The target is PyrD from Actinomycetes: MGVQFVFIDWEKMPRTRSPRAKDSRRIASGQNMSFVRIEIEPTAEFTGETHWHMHEQWVVVLAGDVRMTVADEEVQLTTGDVLYIPIDAPHAPLAVGPAGATYLEIFAPPRMDLLPESIVPAV

The starting nanobody is: QVQLVESGGGLVQAGGSLRLSCAASGYISSINFMGWYRQAPGKERELVAGIMVGGGYTYYADSVKGRFTISRDNAKNTVYLQMNSLKPEDTAVYYCAAVVLTGGYYTYWGQGTQVTVSS

All structures and binding outcomes here come from computation, not measurement.

The first step is G103→A in the binder's CDR3. The starting design cannot be placed reliably on the target, so the glycine has no assignable contacts. In this variant, predicted binding is stronger. A103 forms a backbone-to-backbone hydrogen bond with target D9. Glycine could do the same, so alanine probably helps by limiting the loop's flexibility. The variant becomes the reference, the best design so far and the basis for the next step.

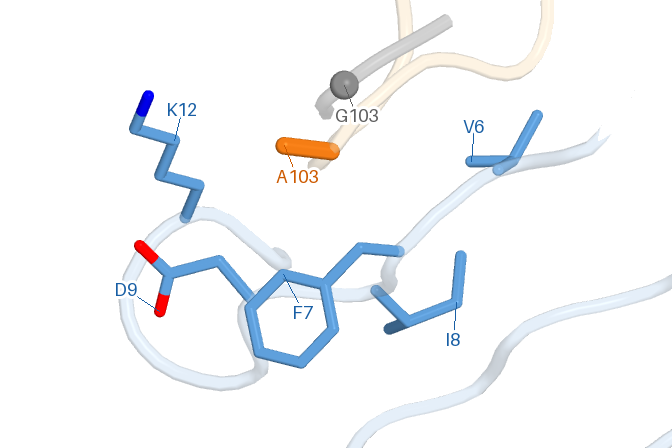
G103→A near target I8 and D9, with the old side chain gray, the new one orange and target residues blue. The close-ups each come from a single predicted structure, whose polar contacts are dashed; only those that persist from model to model count as bonds in the text.

Next come T102→G and A103→S in CDR3. T102 grazes target V6, F7 and I8, while A103 holds the bond to D9. The predicted effect on binding is unfavorable, and the reference stands. No dependable pose emerges; a looser, more polar loop is one possible cause.

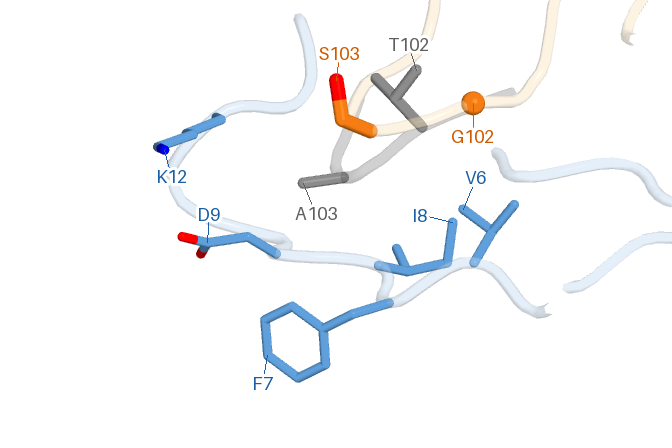
T102→G and A103→S beside target V6, F7, I8 and D9.

F33→L in CDR1 is paired with Y105→H in CDR3. F33 rests against target M112, L115 and I119; Y105 touches target M13 and S118 and hydrogen-bonds to the S29 backbone. In silico, this looks like a large downgrade, and it is dropped. The variant cannot be placed with confidence. Both replacements are smaller and may leave hydrophobic surface uncovered, but their effects cannot be separated.

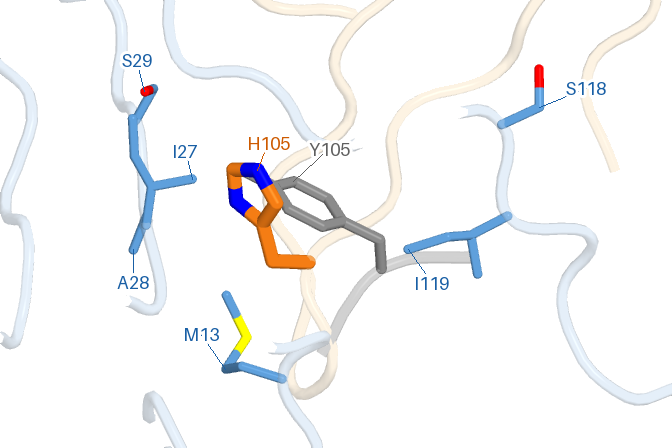
Y105→H near target M13, S29 and S118.

The next step combines Y59→F in CDR2 with V99→L in CDR3. Y59 lies against target M112, D113 and P116, and V99 just reaches target I119. Given this pair, binding is expected to improve, and it becomes the reference. F59 keeps M112 and D113, while L99 meets target L115. The longer side chain may fill hydrophobic space better, though either substitution could be responsible. The gain comes despite lost contacts from binder N32, M52 and Y57 to target Q31, L115 and M112, respectively.

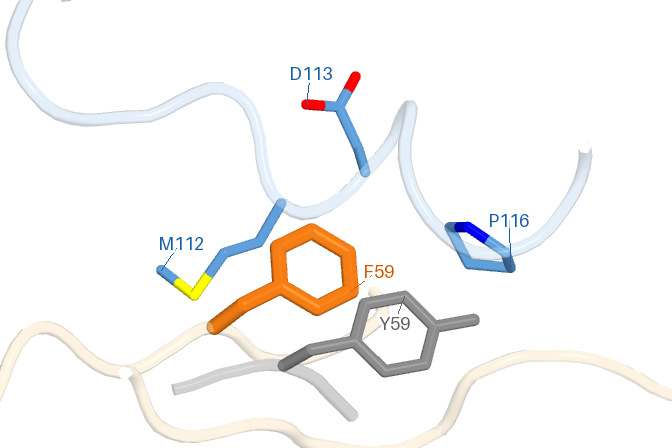
Y59→F beside target M112, D113 and P116.

G54→S in CDR2 comes with Y105→D. The G54 backbone hydrogen-bonds to target Q31, and Y105 now sits against target M13, A28 and L115, still bonded to S29. The modelled interface is plausibly much less stable, and neither is kept. No clear pose remains. A charge would suit the tyrosine's nonpolar surroundings poorly, and serine may disturb a backbone shape that glycine allows.

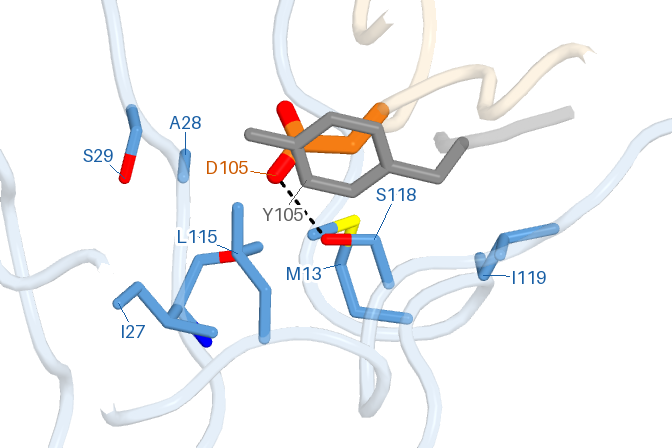
Y105→D among target M13, A28, S29 and L115.

M52→Y and Y57→M both alter CDR2. M52 contacts target Q31, P110 and M112; Y57 covers target Q31, N32, P109 and P110. In this variant, predicted binding is far weaker than in the reference, which stays. The pose becomes unreliable, perhaps because a rigid ring crowds position 52 or because position 57 loses a flat face suited to prolines.

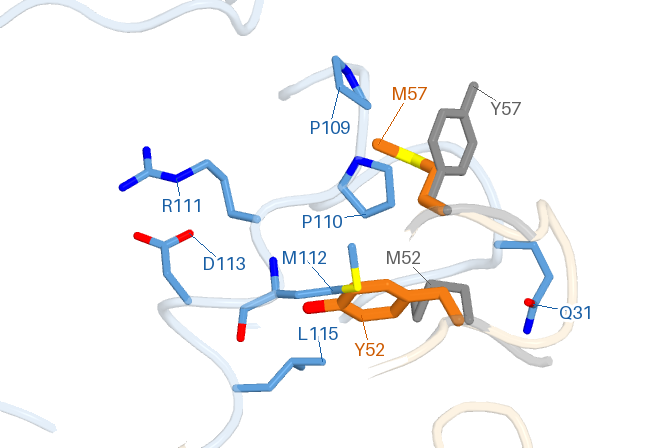
M52→Y and Y57→M laid onto the earlier pose, near target Q31, P109, P110 and M112.

Y57→S and Y105→W replace the tyrosines facing target P109 and P110 and target M13 and S29, respectively. The computed effect on binding is strongly unfavorable, so the reference holds. There is no trustworthy pose to inspect, but serine offers little packing surface, and tryptophan is bulkier than tyrosine and lacks its hydroxyl. Either could matter.

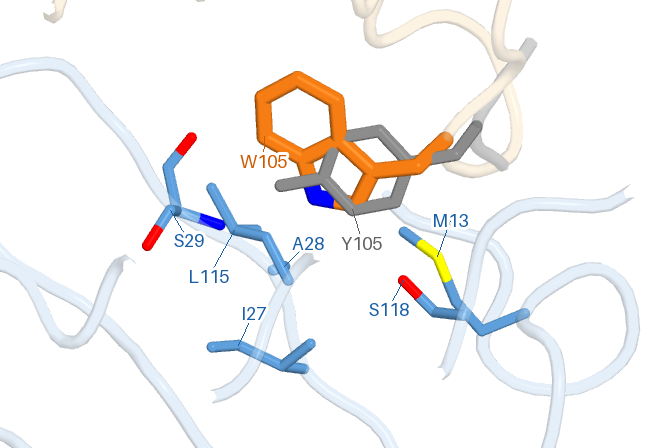
Y105→W laid onto the earlier pose, near target M13, A28 and S29.

G55→A changes a CDR2 residue whose backbone hydrogen-bonds to target Q31. Checked computationally, it looks like an upgrade and becomes the reference. A55 retains the bond and also nestles against Q31. The methyl group probably adds a little packing and may steady the turn.

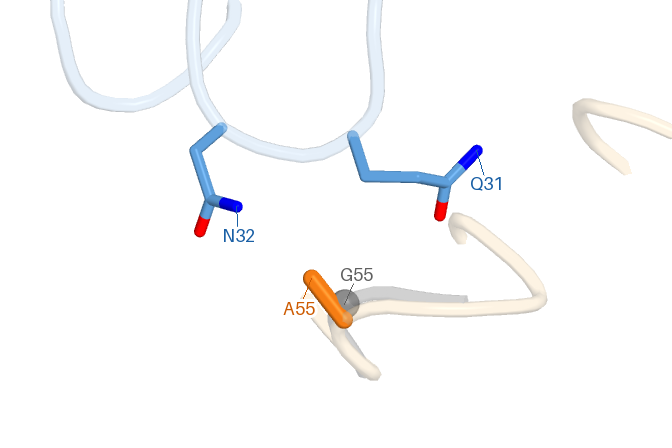
G55→A beside target Q31 and N32.

M52→Y is now paired with L101→S in CDR3. M52 touches target Q31 and M112, and L101 leans on target I8. Expected binding is greatly diminished, and the pair is discarded. The binder finds no convincing placement. Both variants carrying Y52 fare badly, which suggests crowding, although losing leucine's hydrophobic contact could also explain this one.

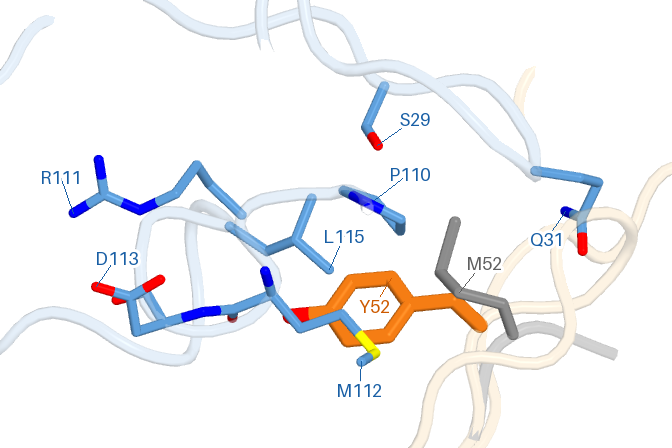
M52→Y laid onto the earlier pose, near target Q31, P110 and M112.

N32→L alters the binder's CDR1. The asparagine hydrogen-bonds to the backbone of target S29, and its own backbone bonds to target Q31. The predicted interface is plausibly less stable, so asparagine stays. L32 keeps the Q31 bond and presses against target G30 and Q31, but its side chain cannot bond to S29. The pose shifts: binder L101 moves from target I8 to V6, and binder A103 releases target D9. The added packing apparently does not repay the lost polar contacts.

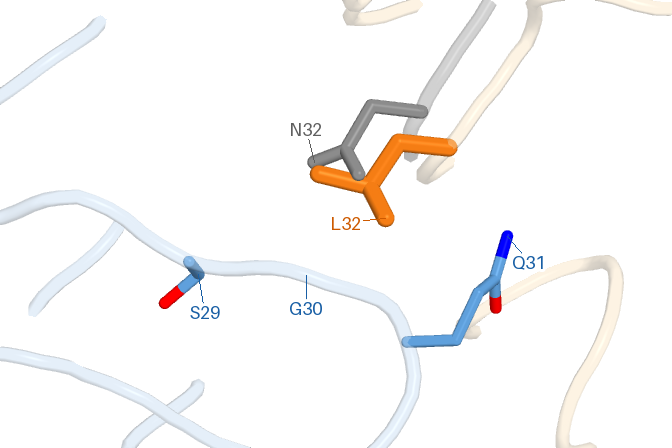
Binder N32→L beside target S29, G30 and Q31.

V53→T and F59→I come together in CDR2. The V53 backbone hydrogen-bonds to target Q31, and F59 rests on target M112 and D113. In this variant, modelled binding is stronger, making it the reference. T53 only brushes Q31, and I59 keeps just M112. However, the pose shifts and brings in the binder's framework: Y37 hydrogen-bonds to the backbone of target M112 and contacts L115, while binder R45 forms a salt bridge with target E117. Binder F33 leaves target L115, and binder A55 and Y57 stop packing against target Q31. The framework contacts probably outweigh these losses, though neither substitution can be credited alone.

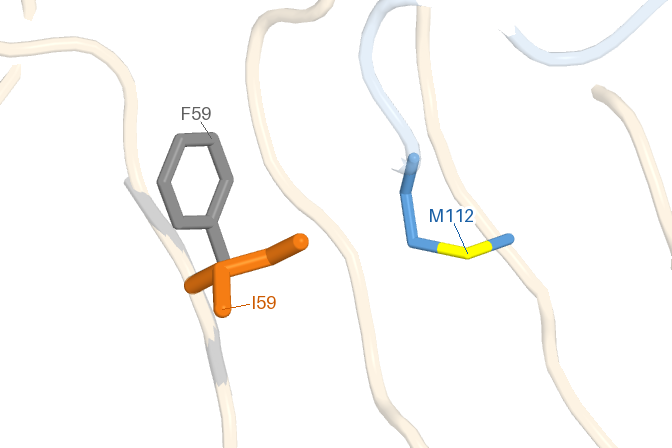
F59→I beside target M112, with the old binder laid onto the new pose.

Y106→E and Y108→E change CDR3 tyrosines that lie over target V120 and P121, with Y106 also reaching I119. The predicted effect on binding is strongly unfavorable, and the tyrosines stay. Neither glutamate holds a steady contact, probably because charge suits this nonpolar stretch poorly. The pose moves, and binder Y37 and R45 lose their contacts. Binder Y57 regains target P109 and binder A103 regains target D9, evidently without making up the loss.

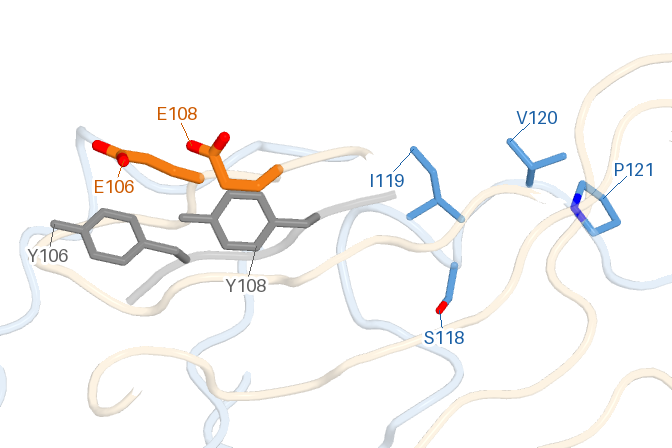
Y106→E and Y108→E near target I119, V120 and P121.

G104→L and Y106→I also alter CDR3. G104 skims target V6, while Y106 covers target I119, V120 and P121. In silico, this looks like a major downgrade and is set aside. No reliable pose results. Hydrophobicity alone may not replace the ring at 106, or leucine may not fit where glycine shapes the loop.

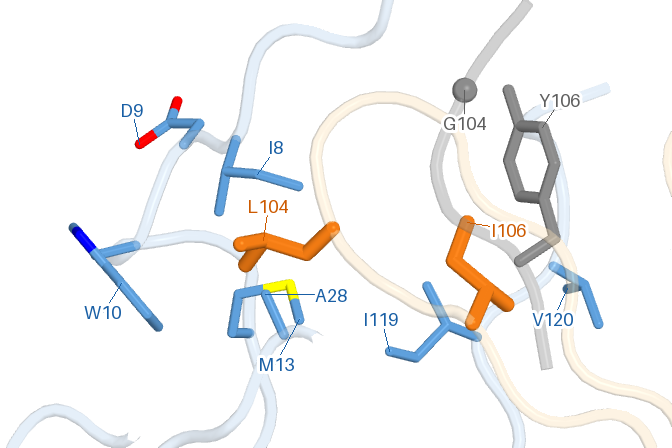
G104→L and Y106→I laid onto the earlier pose, near target I8, M13, I119 and V120.

Binder N32→L is tried on the current reference, where the asparagine bonds only through its backbone to target Q31. Binding is expected to be greatly diminished, so the reference stands. L32 touches Q31 without that bond, and the pose shifts. The backbones of binder S29 and I31 now bond to target Q31, and binder F33 reaches target V120, but the framework contacts of Y37 and R45 disappear. That loss may explain why leucine costs more here than before.

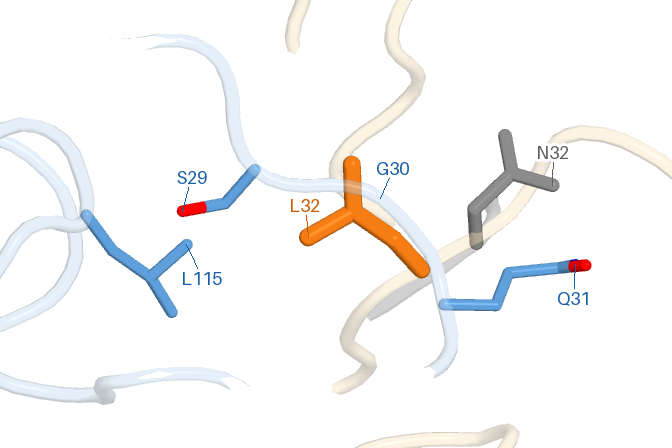
Binder N32→L near target S29, G30, Q31 and L115.

Y57→F is combined with Y105→W. Y57 hydrogen-bonds to the backbone of target Q31; Y105 sits among target I8, M13, A28, S29 and I119 and bonds to the S29 backbone. The computed interface is plausibly far less stable, and neither is kept. The variant has no dependable pose. Both substitutions remain aromatic but remove a hydroxyl, so lost hydrogen bonds or tryptophan's bulk may be responsible.

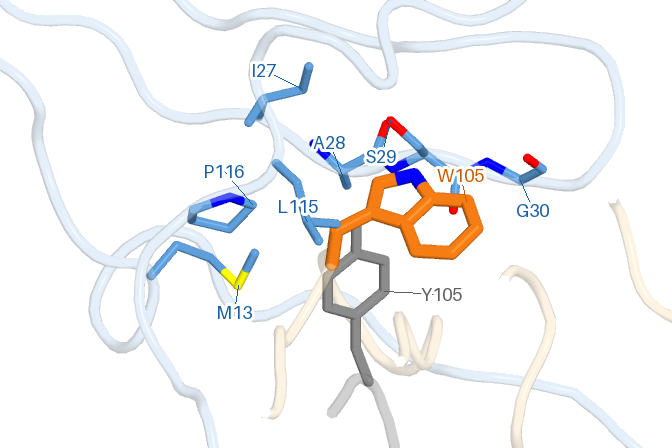
Y105→W laid onto the earlier pose, near target M13, A28 and S29.

The best design overall carries V53→T, G55→A, Y59→I (by way of F), V99→L and G103→A. Its predicted binding is far better than the start's, although confidence in the modelled interface is only moderate.

Its sequence is: QVQLVESGGGLVQAGGSLRLSCAASGYISSINFMGWYRQAPGKERELVAGIMTGAGYTIYADSVKGRFTISRDNAKNTVYLQMNSLKPEDTAVYYCAALVLTAGYYTYWGQGTQVTVSS

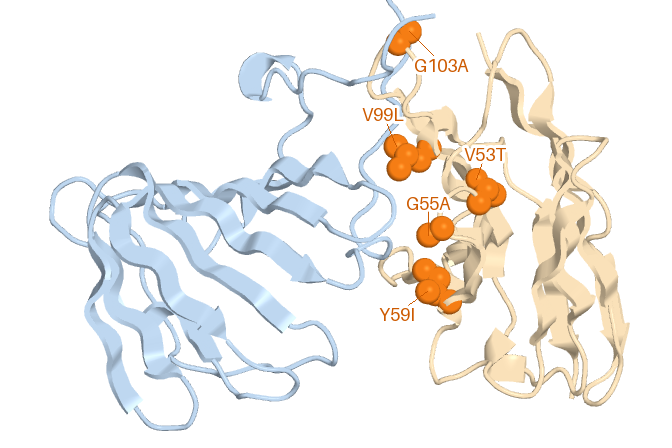
The final complex, with the target pale blue, the binder pale orange and side chains that differ from the start as orange spheres.

The predictions favor a binder that covers the target's largely hydrophobic loop from M112 to P121. Binder F33, L47, M52 and I59 gather around target M112, and the rings of binder Y106 and Y108 cover target V120 and P121. Binder Y37, T107 and W109 contact target L115 and hydrogen-bond to the loop's backbone, while positively charged binder R45 pairs with target E117.

They also favor hydrogen bonds around target S29 and Q31. Binder N32, G54, A55 and Y57 bond to Q31, and binder Y105 combines packing with a bond to S29. Alanine is preferred to glycine at binder positions 55 and 103, although the contacts it first adds do not persist in the final pose.

The clearest substitution to avoid is binder N32→L, which lowers predicted binding on its own in both settings. Replacing binder Y57 or Y105, putting tyrosine at 52, or placing glutamates at 106 and 108 also looks unfavorable, but that evidence comes entirely from paired substitutions.